The target is a cupin 2 conserved barrel domain-containing protein. The site consists of a helical stretch near its C-terminus, the tail that follows, and a neighbouring loop.

Target sequence: MHEPAADMPTVMDTPAATVQQQRDFGDATDFTGFSAERMQFSAGTDIAPLLEGLPDDTCQVPHWGYVLDGAIDVRYSDDTEEVDRAGDLFYWPPGHSVSVEEDSEIILFSPQAEHLAVFEHMASKMEDSDAPSP

Starting antibody Fv: VH: EVQLVESGPGLVQPSQSLSITCTVSGFSLTNRGVHWVRQSPGKGLEWLGVIYRDDSKMYNAAFISRLSITKDNSKSQVFFKMNSLQPNDTAVYYCDRLQTDNDPRAYWGQGTLVTVSA VL: DVLMTQSPLSLPVSLGDQASISCRSSQTLDFFGGESKLEWYLQKPGQSPKLLIYKVSNRAYGVPDRFSGSGSGTDFTLKISRVEAEDLGVYYCFQSSLFPYTFGGGTKLEIK

Modelled complex:
Amino acid sequence: MHEPAADMPTVMDTPAATVQQQRDFGDATDFTGFSAERMQFSAGTDIAPLLEGLPDDTCQVPHWGYVLDGAIDVRYSDDTEEVDRAGDLFYWPPGHSVSVEEDSEIILFSPQAEHLAVFEHMASKMEDSDAPSP
Amino acid sequence: EVQLVESGPGLVQPSQSLSITCTVSGFSLTNRGVHWVRQSPGKGLEWLGVIYRDDSKMYNAAFISRLSITKDNSKSQVFFKMNSLQPNDTAVYYCDRLQTDNDPRAYWGQGTLVTVSA
Amino acid sequence: DVLMTQSPLSLPVSLGDQASISCRSSQTLDFFGGESKLEWYLQKPGQSPKLLIYKVSNRAYGVPDRFSGSGSGTDFTLKISRVEAEDLGVYYCFQSSLFPYTFGGGTKLEIK
Repeated sequence: MHEPAADMPTVMDTPAATVQQQRDFGDATDFTGFSAERMQFSAGTDIAPLLEGLPDDTCQVPHWGYVLDGAIDVRYSDDTEEVDRAGDLFYWPPGHSVSVEEDSEIILFSPQAEHLAVFEHMASKMEDSDAPSP
Repeated sequence: EVQLVESGPGLVQPSQSLSITCTVSGFSLTNRGVHWVRQSPGKGLEWLGVIYRDDSKMYNAAFISRLSITKDNSKSQVFFKMNSLQPNDTAVYYCDRLQTDNDPRAYWGQGTLVTVSA
Repeated sequence: DVLMTQSPLSLPVSLGDQASISCRSSQTLDFFGGESKLEWYLQKPGQSPKLLIYKVSNRAYGVPDRFSGSGSGTDFTLKISRVEAEDLGVYYCFQSSLFPYTFGGGTKLEIK
């Protein structure tokens, strides 16, 4: 799910401060220890090949974040899709894959151990070819 | 046959940089990543980082501020550079090709001893 | 970082004995329904480490069937059913399920 930060419901508006809040923005039950990550994607990046072998060939780690620049195309395991654009807050439930058409940049908050395990899985796909070594 | 061979300076002065060259044979750096590990009496075996076939890199966070790994695919060479060495960086440094899901074989170089004078 | 704790630190044996070495991780190595990326290495004096076992229980190429690995989650074991002289050295467990990759502190297998 995603939401432009400017469209978040106002919950406090005083001369000193304005607060906008979106409730029910993802579920962190069963997770401890979060990382904060800054990701930069070059135009044309598609991570789907690197997720092969995970359940539904998707990332199973929930993510919370914000699009700093560009746009992220998100595809979910239930075949739904969204485009998250600069200025959007987002939550990606388990079962997602991402690609970009243009250079993009995000801030991402993730369960740390689980996301490190996805990084290792993606790294193992980059480390090896499908053909046996000589 | 797959081989990895480390070539390093042996002795390094404190605060100086370490450069080690790993020369590989029997496989292409365009097909496999190369990892770096060191072994010291005080800390045992420590994984330092990796350079992947597409030039992507992952570093152990404990070393990321002073570690750089690069390669030249056409020369079958991987270059390890670590800045600001101290006496506790004295270790045997290995380059290795670790096992993967598609290839369960692992190959380690013979290692090169690097001594940082006290 | 995942701390890998090996036990015992030293294991004196007689040739022909069974040997058992424990490795415990500070957190689970099981993710996404897959096997833990837990490996065992043997380092003989003056040599680099050599892979014995990968993904907990799979023997590497050329490794005799007297070596077996088992475990899941945080608890892993290497067994040698009949120790031979060529098996002497230091055994390390190694995890590659999570960055940074980490090694155990080693277990020295030596003759009584």

Binder residues are marked HC (heavy chain) or LC (light chain) and numbered sequentially along each chain; unmarked residues belong to the target. All structures, and all verdicts on whether binding rises, falls or holds, are computed rather than measured. Each variant is made from the best design so far, called the reference, and compared with it.

## Variant 1: CDR-L1

Q: Does LC F32->I cost any predicted binding?

A: Yes, a great deal. LC F32 nestles between the target's loop (L54, P55, Q60, V61) and helix (A117, V118). With isoleucine, the antibody cannot be placed reliably, which suggests that a smaller, branched side chain fits this groove poorly. The edit is dropped.

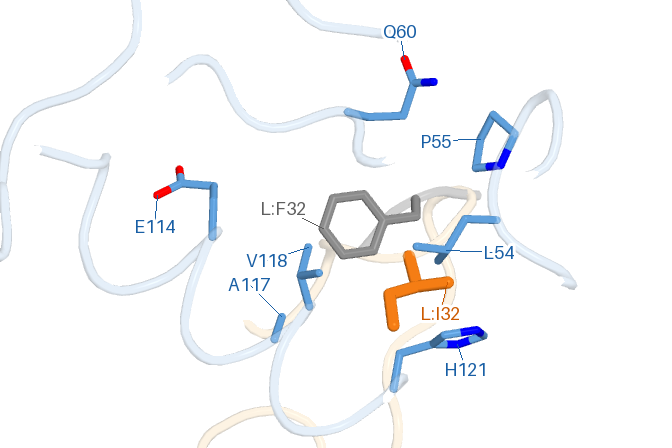
LC F32->I near L54, P55, Q60 and V118, with the old side chain gray, the new one orange and target residues blue. Throughout, dashed lines are the polar contacts of just the one model drawn; only those that persist from model to model count as bonds in the text.

## Variant 2: CDR-H3

Q: What does HC R97->L do to modelled binding?

A: It strengthens modelled binding, and this variant becomes the reference. Neither side chain touches the target steadily, so the effect is probably indirect. HC N31 and HC R53 gain backbone hydrogen bonds with S129 and M126 respectively, while HC T100 loses its packing against E127 and LC F99 its contact with F119.

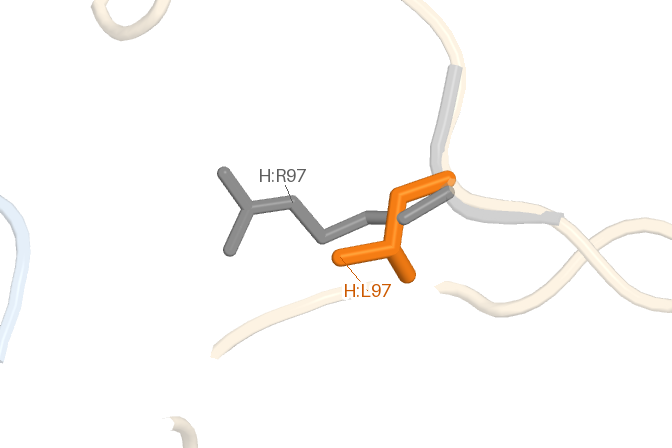
HC R97->L, with the old binder overlaid on the new pose and no target residue close enough to draw.

## Variant 3: CDR-H1 and CDR-L3

Q: After HC G33->A + LC S96->A, is the antibody expected to bind worse than the reference?

A: No, it is expected to bind better, and both edits are kept. HC A33 retains the backbone hydrogen bond to E127 and adds packing against it. LC position 96 only grazes E120 either way. The added methyl at HC 33 is a plausible cause, but neither edit is tested alone.

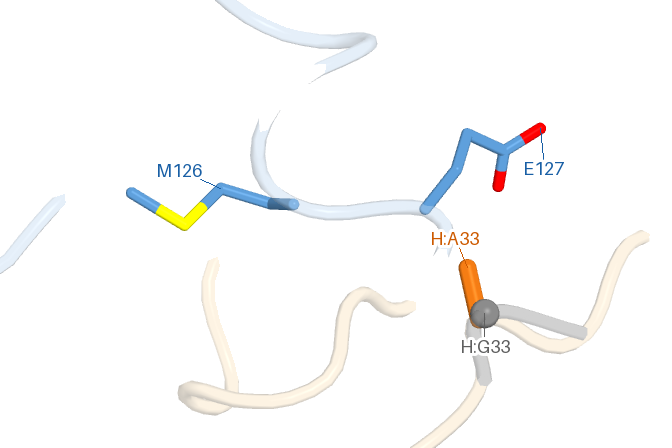
HC G33->A beside M126 and E127.

## Variant 4: CDR-L1 and CDR-L3

Q: Is the target predicted to be bound less tightly after LC F31->P + LC F99->P?

A: Yes, the predicted loss is large. LC F31 lies against A113, E114 and A117, and LC F99 against E120 and A123. The variant yields no trustworthy complex. Proline removes the rings and constrains the backbone, either of which could be responsible. The reference stands.

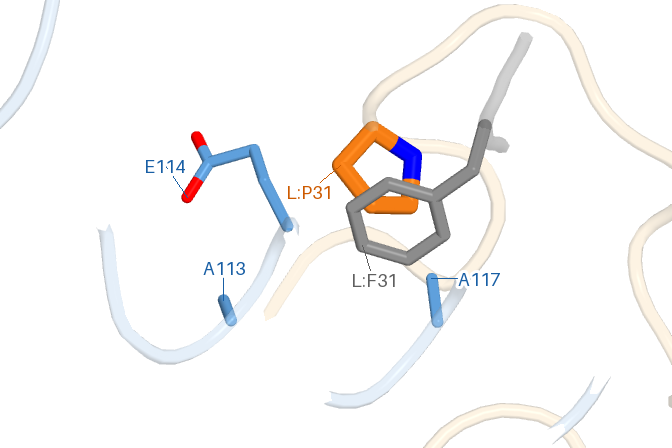
LC F31->P beside A113, E114 and A117.

## Variant 5: CDR-H2

Q: Relative to the reference, is HC Y52->W + HC R53->M modelled as a tighter or a looser binder?

A: It is modelled as much looser, and is dropped. HC W52 keeps the tyrosine's partners, A123, M126 and E127. HC M53 touches only E127, giving up the backbone hydrogen bond to M126 and packing against M126, D128 and S129. HC N31 also lets go of S129. Lost contact with the tail may explain the result, though either edit could contribute.

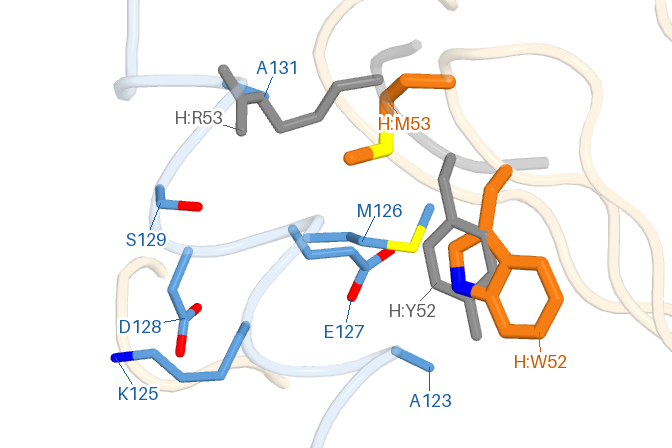
HC Y52->W + HC R53->M near A123 and M126 to S129.

## Variant 6: CDR-L3

Q: Can I order LC F99->R and expect to keep binding?

A: No, predicted binding drops sharply, so phenylalanine stays. Its ring rests on E120 and A123, whereas arginine leaves the bound arrangement uncertain. Despite the nearby negative charge of E120, this spot appears to need nonpolar packing.

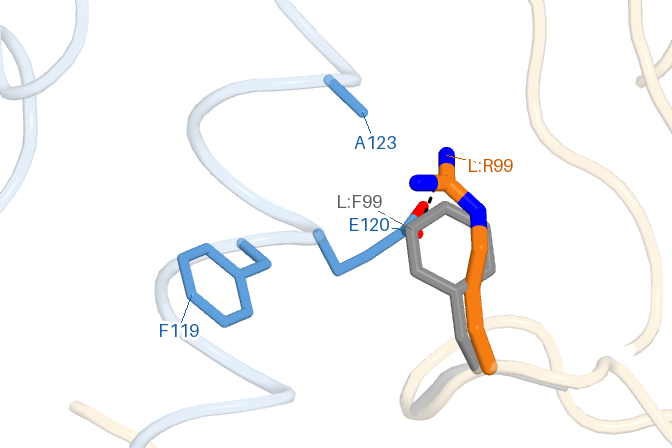
LC F99->R beside F119, E120 and A123.

## Variant 7: CDR-L1

Q: Does LC G34->L cost anything in computed binding?

A: No, computed binding improves, giving a new reference. Glycine has no lasting contact, while leucine brushes G53, L54 and H121, perhaps covering the edge of the groove that holds LC F32. The gain comes despite lost HC contacts with M12 and T14.

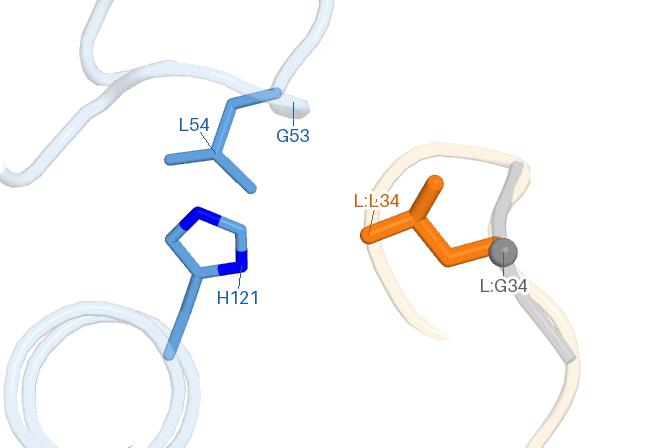
LC G34->L near G53, L54 and H121.

## Variant 8: CDR-L1

Q: What does LC F31->N + LC F32->L do to predicted binding?

A: It greatly weakens predicted binding, and both edits are dropped. The adjacent rings cover the helix around A117 and the loop around L54. Without them, no dependable placement emerges. The result echoes variant 1, although the polar asparagine may share the blame.

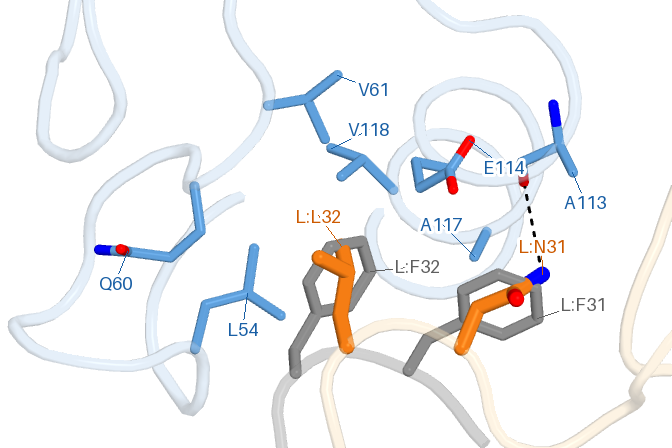
LC F31->N + LC F32->L near L54, Q60, E114 and A117.

## Variant 9: CDR-H3 and CDR-L1

Q: Is HC L98->R + LC S36->I a worse predicted binder than the reference?

A: No, it is predicted to bind better and becomes the reference. HC L98 only skims E127; arginine lightly touches both E120 and E127, where its positive charge may help. LC position 36 makes no steady contact before or after, but LC L34 now settles against L54 and H121. The credit cannot be divided between the edits.

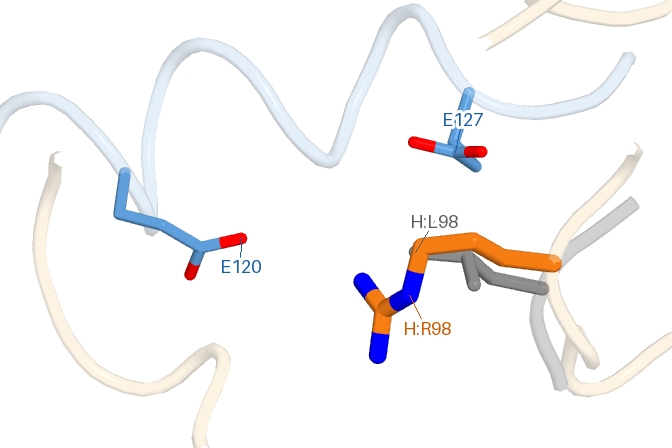
HC L98->R near E120 and E127.

## Variant 10: CDR-H1

Q: Should we expect the target to be bound less tightly after HC H35->Y?

A: Yes, far less tightly by prediction, so histidine stays. Both side chains hydrogen-bond to E127 and pack against it, so the local contacts do not explain the loss. Elsewhere, HC N31 releases S129 and HC R32 loses packing against D128, suggesting that the larger ring shifts CDR-H1.

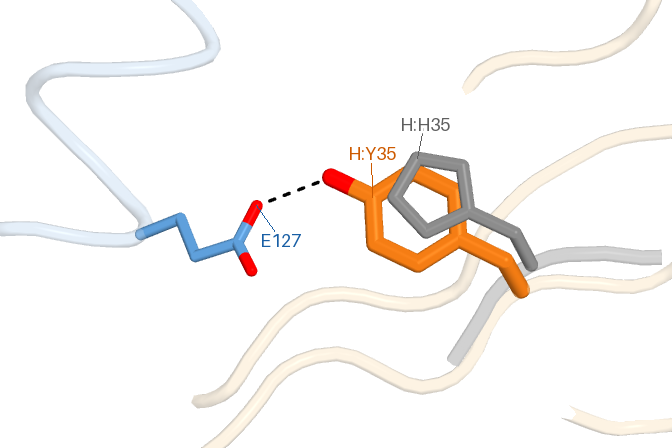
HC H35->Y beside E127.

## Variant 11: CDR-L1 and CDR-L3

Q: Compared with the reference, is LC F32->H + LC L98->M computed to be tighter or looser?

A: It is computed to be looser, and is dropped. LC M98 keeps leucine's contacts with A113, L116 and A117. LC H32 retains only Q60, losing L54, P55, V61, E114 and V118. A smaller, more polar ring probably suits this largely nonpolar groove less well, though that edit is not isolated.

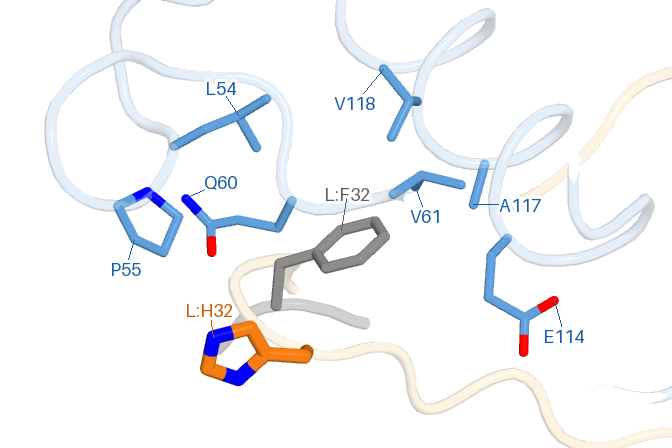
LC F32->H near L54, P55, Q60, V61 and V118.

## Variant 12: CDR-H1 and CDR-L1

Q: Can I order HC N31->R + LC F31->P without expecting to lose binding?

A: No, binding is expected to drop, and the reference stands. HC R31 keeps the backbone bond to S129 and adds contacts along the tail as far as S133. LC P31, however, loses A113 and hardly reaches E114 and A117. The lost helix packing may outweigh the new contacts.

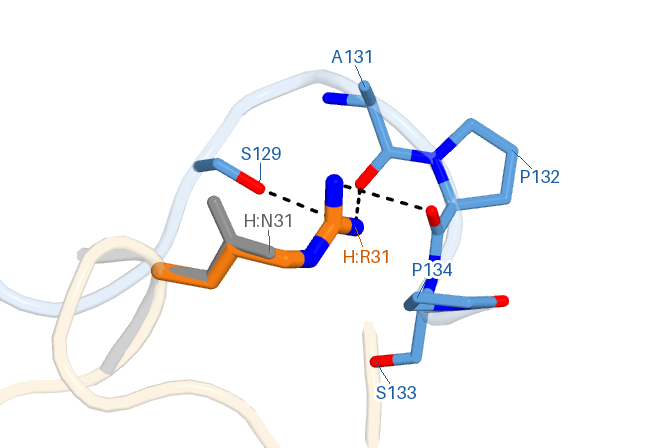
HC N31->R near S129 and A131 to P134.

## Variant 13: CDR-L1

Q: Does LC F31->Y cost any modelled binding?

A: No, modelled binding stays about the same. Tyrosine covers A113, E114 and A117 just as phenylalanine does, suggesting that the ring matters and the hydroxyl is tolerated. With no clear gain, the reference keeps LC F31.

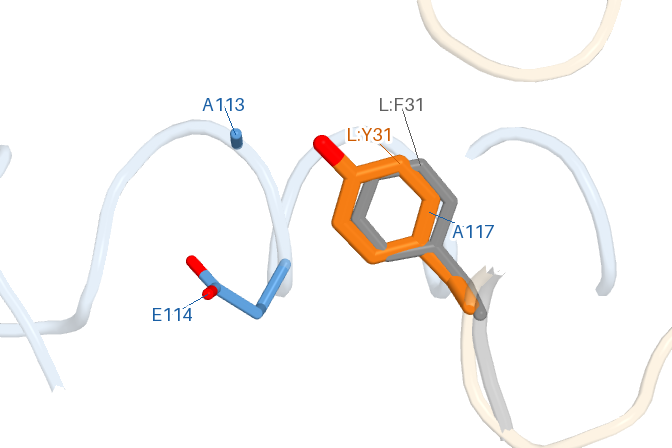
LC F31->Y beside A113, E114 and A117.

## Variant 14: CDR-H2 and CDR-L3

Q: What does HC R53->S + LC Y101->G do to computed binding?

A: It severely weakens computed binding, so neither edit is kept. HC S53 loses the arginine's contacts with M126, D128 and S129. LC G101 loses the tyrosine's hydrogen bond to E120 and almost all its packing there. Either loss, or both, could account for the result.

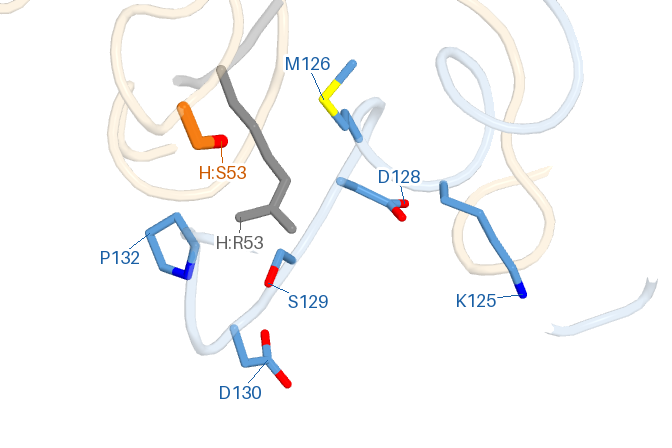
HC R53->S near M126, D128 and S129.

## Variant 15: CDR-L1

Q: Is the antibody predicted to bind worse than the reference after LC L34->A?

A: Yes, predicted binding is worse, and leucine stays. LC L34 presses against L54 and H121, while alanine makes no lasting contact. Together with variant 7, this suggests that the position needs enough nonpolar length to reach them.

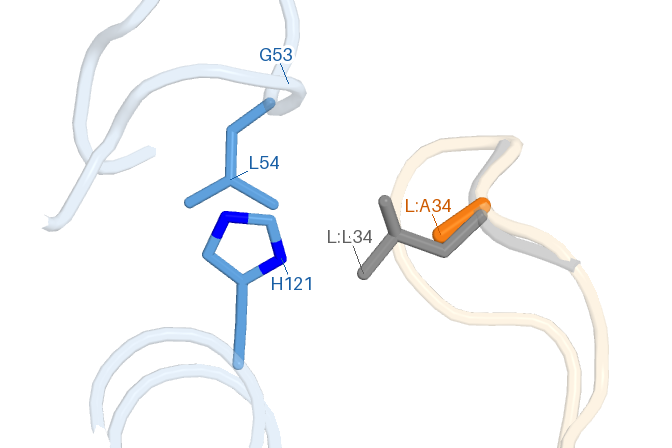
LC L34->A near G53, L54 and H121.

## Variant 16: CDR-H2 and CDR-L1

Q: Is the target expected to be held less tightly after HC Y52->F + LC F31->D?

A: Yes, the expected loss is large, and both edits are dropped. In the reference, HC Y52 rests on A123 and M126, and LC F31 on A113, E114 and A117. The variant has no reliable bound structure. Aspartate may be repelled by E114, though removing the HC Y52 hydroxyl could also matter.

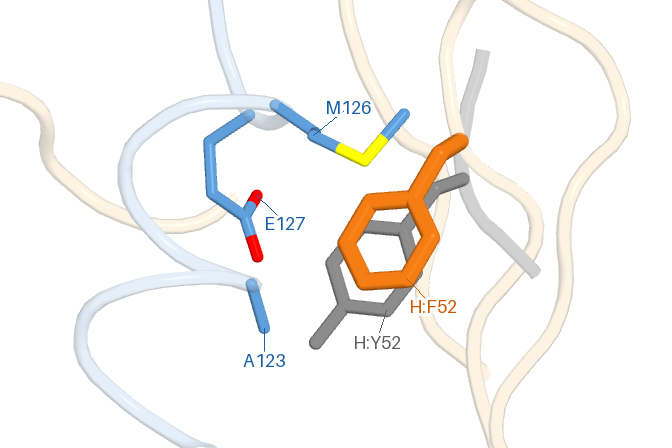
HC Y52->F beside A123, M126 and E127.

## What the target wants

The best design carries HC G33->A + HC R97->L + HC L98->R + LC G34->L + LC S36->I + LC S96->A and is predicted to bind far better than the start, with a confidently modelled interface.

Final sequence: VH: EVQLVESGPGLVQPSQSLSITCTVSGFSLTNRAVHWVRQSPGKGLEWLGVIYRDDSKMYNAAFISRLSITKDNSKSQVFFKMNSLQPNDTAVYYCDLRQTDNDPRAYWGQGTLVTVSA VL: DVLMTQSPLSLPVSLGDQASISCRSSQTLDFFGLEIKLEWYLQKPGQSPKLLIYKVSNRAYGVPDRFSGSGSGTDFTLKISRVEAEDLGVYYCFQASLFPYTFGGGTKLEIK

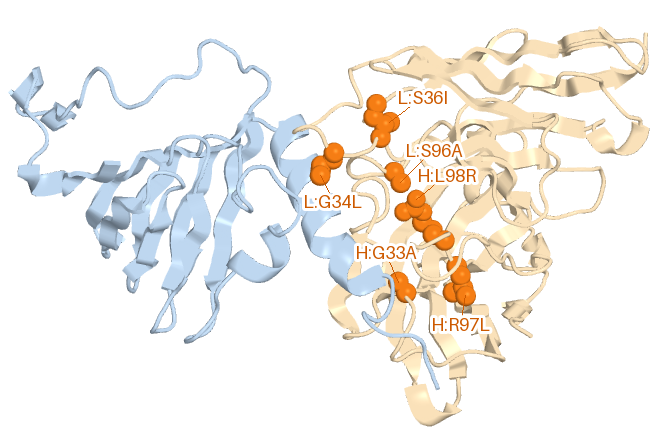
The final complex, with the target pale blue, the binder pale orange and side chains that differ from the start as orange spheres.

Along the helix and neighbouring loop, the predictions favor aromatic and nonpolar packing: phenylalanine at LC 32 and LC 99, phenylalanine or tyrosine at LC 31, and leucine at LC 34. The acidic E120 is met by a salt bridge from LC K37 and a hydrogen bond from LC Y101.

From M126 to S129, the favored design combines packing from HC Y52 with hydrogen bonds from HC N31, HC A33, HC H35, HC R53, HC T100 and HC N102, plus a salt bridge from HC R32 to D128. The predictions also favor leucine at HC 97, despite its lack of steady contact.

They argue against removing the LC rings, placing arginine at LC 99, shortening LC L34 or enlarging HC H35 to tyrosine. Replacing HC R53 also looks risky, though it is only tested alongside other edits.